A binder at this site faces a mixed chemical problem: two helices and their adjoining loops place greasy side chains, which favor burial, beside polar and positively charged groups, which need partners or water. The target is the archaeal hydrogenase maturation factor HypA, and the binder is a nanobody.

Target sequence: MHEWSLANGIVRTVLQEKEKNGASTIKIVEISVGEISQIDIETLRYALENIARGTPLENSEIRIDMERTELKCRTCGHIWNFEESKKYLEPVGEEGDNALHYLPESVSIFVKCPVCHGQDIEILGGSGVRVKKIIMEVED

Starting nanobody: EVQLVESGGGQVETGGSLRLSCQASGSIASIDFLAWFRQRPGKEREFVATIFREDDITTYGSSVKGRFTISRDNAKSTVYLQMNSLKPEDTAVYYCYAFERGVESWGQGTQVTVSS

All structures and binding outcomes here come from computation, not measurement. Residues are numbered sequentially along each chain, not by an antibody scheme, and belong to the binder unless marked as the target's. Each variant is built on and compared with the baseline, the best design so far.

## Variant 1

Problem: What does p.Phe33Thr, in the CDR1 loop, do?

Solution: Predicted binding is far weaker. Phe33 rests against target Trp4, Ser5, Asn8 and Ile51, bridging both helices. Threonine yields no reliable pose, probably because it is too short to span them.

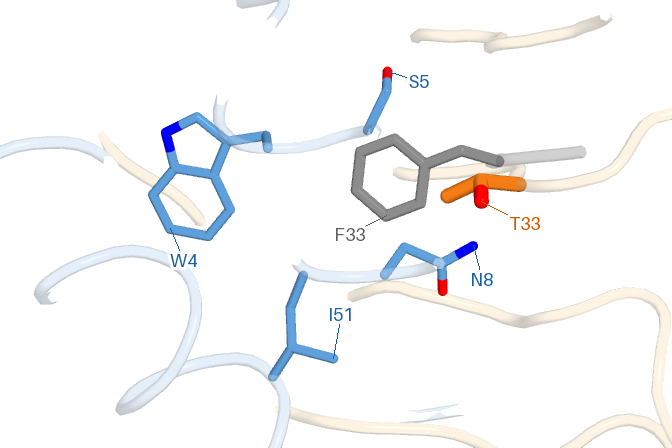
The p.Phe33Thr variant on the baseline pose, with the old side chain gray, the new one orange, and target Trp4, Ser5, Asn8 and Ile51 blue. Dashes in these pictures mark polar contacts in a single prediction; the description keeps to bonds found in a majority of the models.

## Variant 2

Problem: How does p.Phe99His, a more polar ring in CDR3, fare?

Solution: Predicted binding is essentially unchanged, so the baseline stays. Histidine keeps phenylalanine's contact with target Ser5 and adds a hydrogen bond to it, without evident benefit.

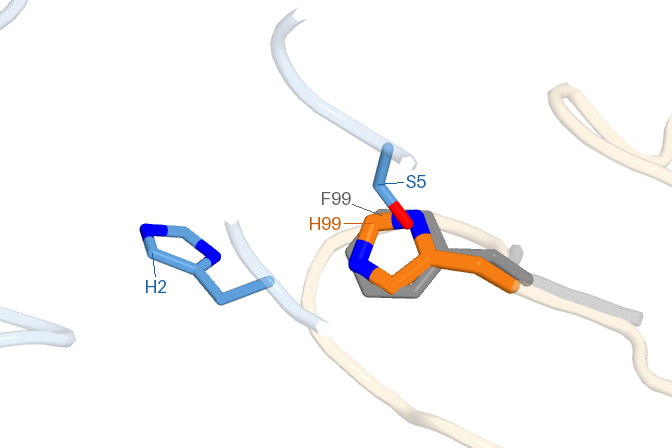
The p.Phe99His substitution beside target His2 and Ser5.

## Variant 3

Problem: What follows from adding a hydroxyl in CDR1 with p.Phe33Tyr?

Solution: The calculation strongly disfavors it and cannot place the binder confidently. The ring survives, so the space by target Trp4 and Ile51 may lack room or a partner for the hydroxyl.

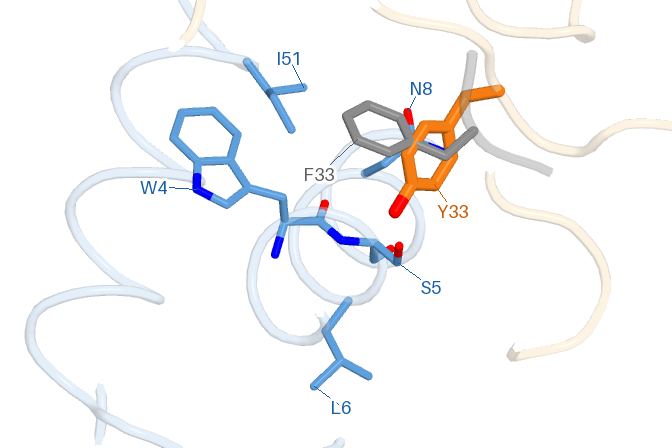
The p.Phe33Tyr variant on the baseline pose, near target Trp4, Ser5, Asn8 and Ile51.

## Variant 4

Problem: What happens when p.Asp32Tyr swaps a CDR1 acid for a ring?

Solution: The variant greatly underperforms in silico. Asp32 hydrogen-bonds through its backbone to target Asn8 and Arg12, whereas tyrosine leaves the pose uncertain. Added bulk or lost negative charge near the arginine could be responsible.

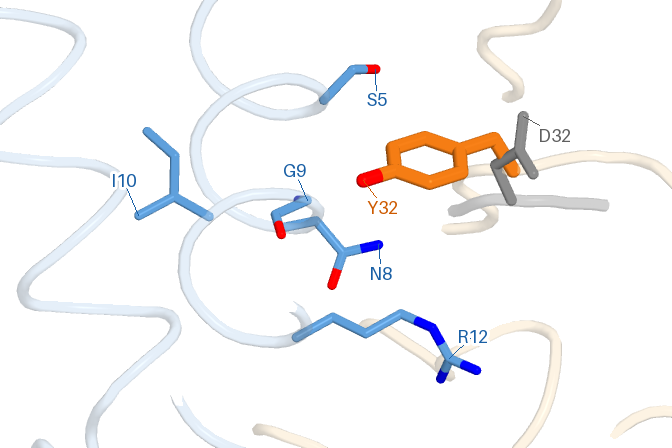
The p.Asp32Tyr substitution near target Ser5, Asn8 and Arg12.

## Variant 5

Problem: How does an acid in CDR3, p.Phe99Asp, compare?

Solution: It is predicted to boost binding and joins the baseline. Aspartate retains the packing against target Ser5 and adds a hydrogen bond. Elsewhere, Phe52 reaches target Leu15 and Glu104 bonds to the backbone of target His2, while Asp32 loses its backbone bond to target Arg12. Since histidine also bonds to the serine, aspartate's size or charge is the likelier advantage.

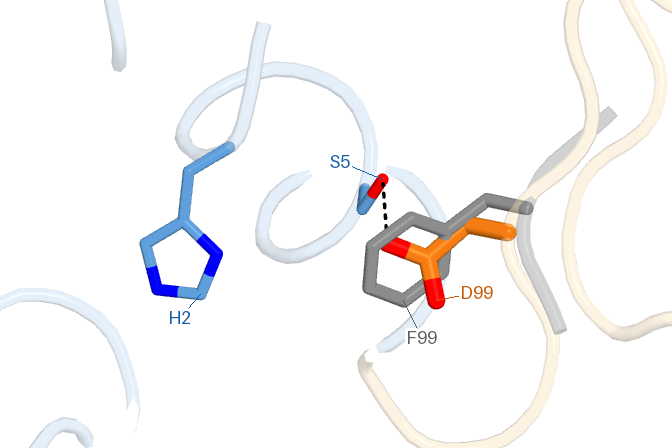
The p.Phe99Asp substitution beside target His2 and Ser5.

## Variant 6

Problem: What does a small amide in CDR1, p.Phe33Asn, bring?

Solution: It is predicted to diminish binding sharply. No dependable pose emerges, suggesting that an amide cannot replace the ring's broad contact with target Trp4 and Ile51.

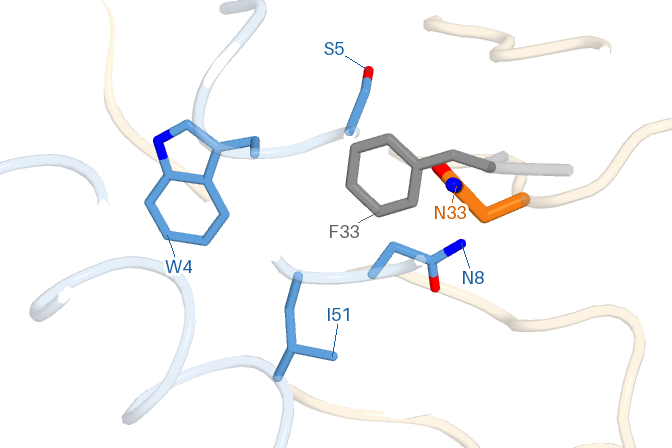
The p.Phe33Asn variant on the baseline pose, with target Trp4, Ser5, Asn8 and Ile51.

## Variant 7

Problem: What about p.Phe33Leu, which keeps this position hydrophobic?

Solution: Predicted binding is weaker. Leucine still touches target Asn8 and Ile51 but not target Trp4 or Ser5. Despite some new packing elsewhere, Asp32's backbone bond to target Asn8 and Glu54's salt bridge to target Arg12 disappear. Hydrophobicity seems to do only part of the ring's job.

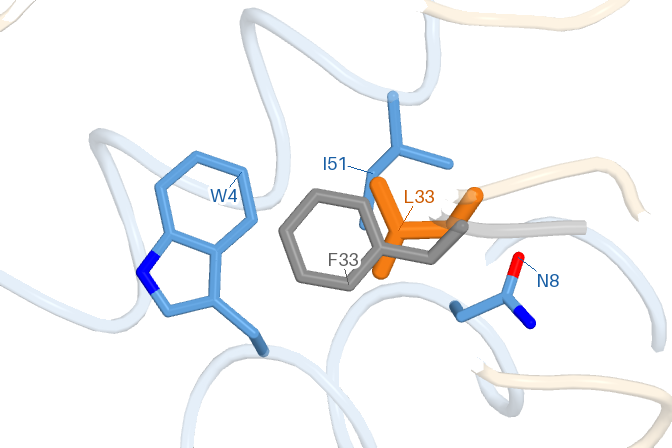
The p.Phe33Leu substitution by target Trp4, Asn8 and Ile51, with the baseline binder laid onto the new pose.

## Variant 8

Problem: How do p.Asp32Gln in CDR1 and p.Phe52Leu in CDR2 fare together?

Solution: The pair is heavily disfavored by the calculation, with no trustworthy pose. In the baseline, Asp32 forms a salt bridge with target Arg12, and Phe52 covers target Val11, Leu15 and Ile51. Losing the charge, the ring or both could explain the result.

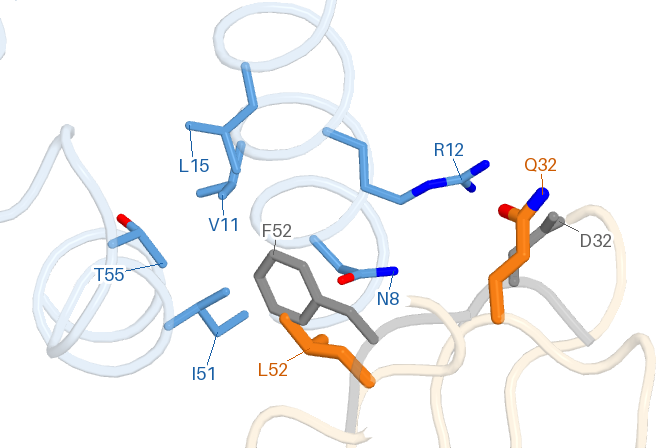
The p.Asp32Gln and p.Phe52Leu substitutions near target Asn8, Val11, Arg12, Leu15 and Ile51.

## Variant 9

Problem: What does removing a CDR3 hydroxyl with p.Tyr97Phe do?

Solution: The variant outperforms the baseline in silico and replaces it. The ring stays against target Met1 but gives up its hydrogen bond to target Ser5, and Asp32 regains its backbone bond to target Arg12. With Asp99 already serving that serine, the hydroxyl may be dispensable.

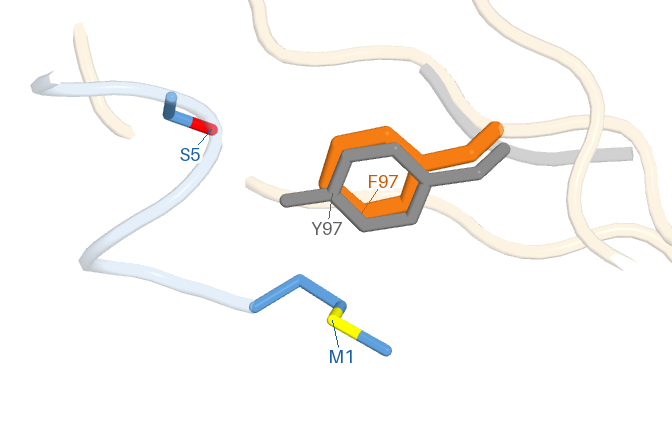
The p.Tyr97Phe substitution beside target Met1 and Ser5.

## Variant 10

Problem: What if p.Phe33Tyr is combined with p.Thr59Gly in CDR2?

Solution: Predicted binding is much weaker, and the pose is unresolved. Thr59 lies against target Ile51 and hydrogen-bonds to its backbone, while glycine has no side chain to offer. Tyr33 alone is already strongly disfavored in an earlier baseline, so glycine's share is unknown.

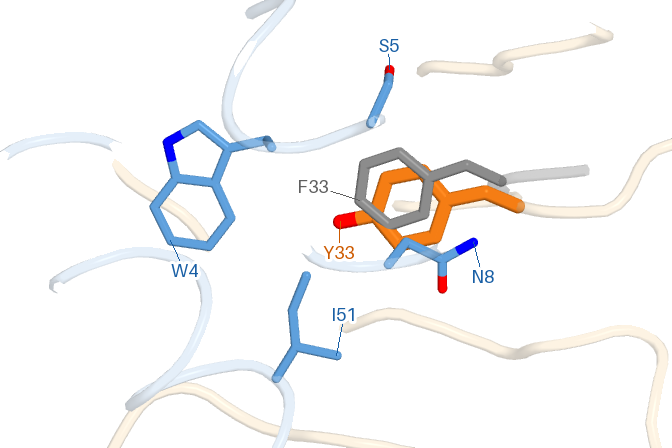
The p.Phe33Tyr substitution, with the variant on the baseline pose, by target Trp4, Ser5, Asn8 and Ile51.

## Variant 11

Problem: What comes of rearranging charges with p.Asp32Asn and, in CDR2, p.Arg53Asp?

Solution: The variant underperforms by a wide margin in silico. Asn32 only grazes target Asn8 and Arg12, losing aspartate's backbone bonds and salt bridge. Binder Arg53 leans on target Arg12 despite their like charges, but Asp53 hardly reaches it. Lost contacts may outweigh any relief from repulsion, though neither substitution is tested alone.

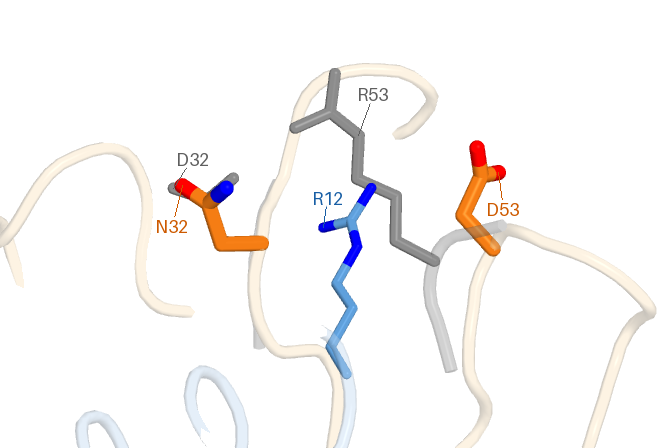
The p.Asp32Asn and p.Arg53Asp substitutions around target Arg12.

## Variant 12

Problem: How does p.Thr50Asn in CDR2 affect the design?

Solution: It is predicted to diminish binding greatly, leaving no convincing pose. Thr50 merely brushes target Asn8, so its contacts do not explain the loss.

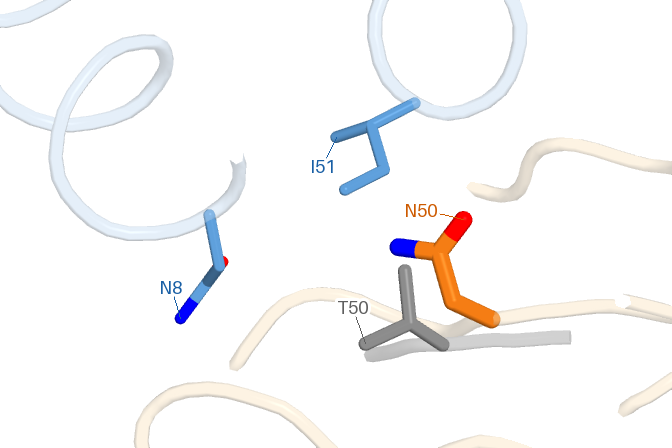
The p.Thr50Asn substitution near target Asn8 and Ile51.

## Variant 13

Problem: What does a large aromatic in CDR3, p.Glu104Trp, do?

Solution: The calculation strongly disfavors it. Glu104 sits against target Met1 and hydrogen-bonds to the backbone of target His2. Tryptophan gives no settled pose, perhaps because it crowds the target's N-terminus and cannot accept that bond.

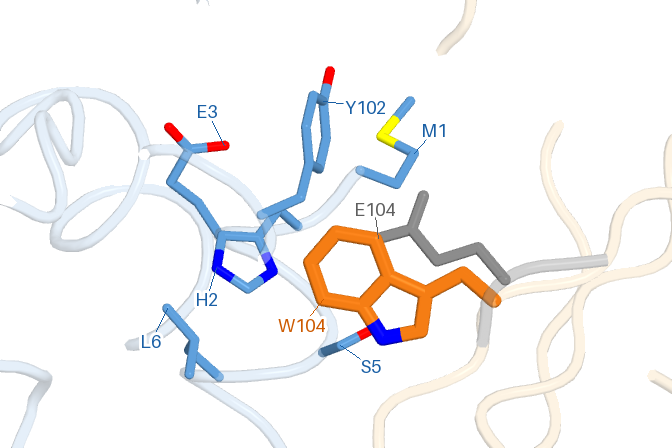
The p.Glu104Trp variant on the baseline pose, near target Met1, His2, Glu3 and Ser5.

## Variant 14

Problem: How do p.Asp55Gly and p.Ile57Leu, both in CDR2, fare?

Solution: Predicted binding is stronger, and both enter the baseline. Leu57 settles against target Thr55, which Ile57 only skims, although Phe52 loses contact with target Leu15. Neither Asp55 nor Gly55 touches the target steadily. Closer packing or a more accommodating loop may help, but the two effects cannot be separated.

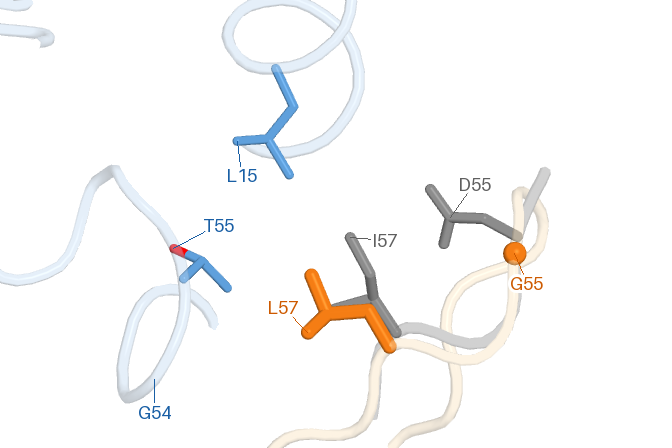
The p.Asp55Gly and p.Ile57Leu substitutions with target Leu15, Gly54 and Thr55.

## Variant 15

Problem: What does reversing a CDR3 charge with p.Glu100Lys do?

Solution: The calculation is about neutral, and the baseline keeps Glu100. Neither side chain makes lasting contact with the target, which plausibly explains the indifference.

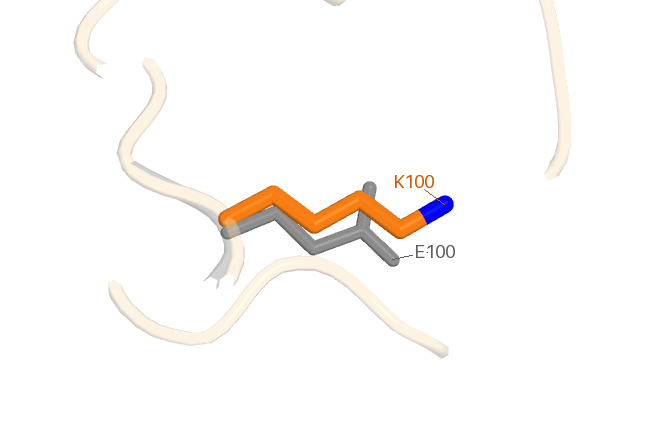
The p.Glu100Lys substitution, with no target residue near enough to draw.

## Variant 16

Problem: How does p.Phe33Thr behave in the current baseline?

Solution: Predicted binding is again far weaker, with no credible pose. The substitutions gathered elsewhere apparently cannot compensate for losing the ring against target Trp4, Ser5, Asn8 and Ile51.

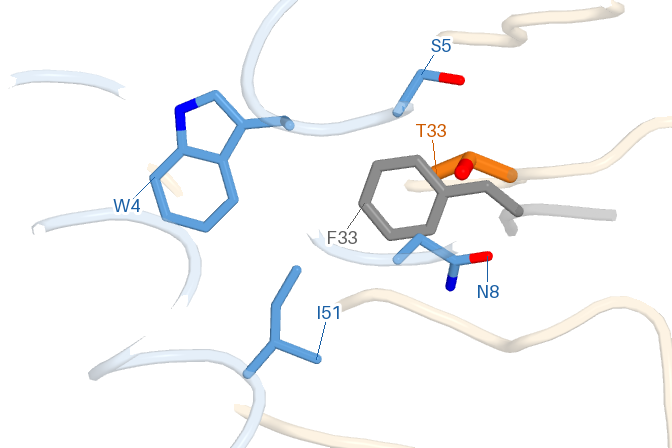
The p.Phe33Thr substitution beside target Trp4, Ser5, Asn8 and Ile51.

## What the target wants

The best design is variant 14, carrying p.Asp55Gly, p.Ile57Leu, p.Tyr97Phe and p.Phe99Asp. Its predicted binding is far stronger than the starting nanobody's, and its interface is modelled with moderate confidence.

Final nanobody: EVQLVESGGGQVETGGSLRLSCQASGSIASIDFLAWFRQRPGKEREFVATIFREGDLTTYGSSVKGRFTISRDNAKSTVYLQMNSLKPEDTAVYYCFADERGVESWGQGTQVTVSS

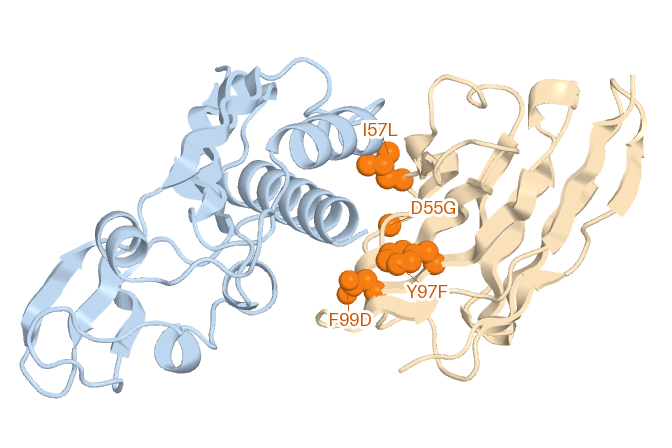
The final complex, with the target pale blue, the binder pale orange and side chains that differ from the start as orange spheres.

The predictions favor phenylalanine at binder position 33, spanning target Trp4 and Ile51. Phe37, Phe47 and Phe52 extend this hydrophobic surface, while Phe97 and Trp106 cover target Met1. Leu57 against target Thr55 is favored in combination with Gly55.

Around these contacts, the predictions favor well-placed acids: Asp32 and Glu54 at target Arg12, Asp99 at target Ser5, and Glu104 at the backbone of target His2. Thr59 adds a hydrogen bond to the backbone of target Ile51.

They argue against smaller or more polar residues at binder position 33, bulky rings at 32 or 104, and asparagine at 50. Every variant that removes Asp32 is disfavored. An extra hydrogen bond alone promises no predicted gain, so a polar group is best judged by its fit and by the partners the target already has.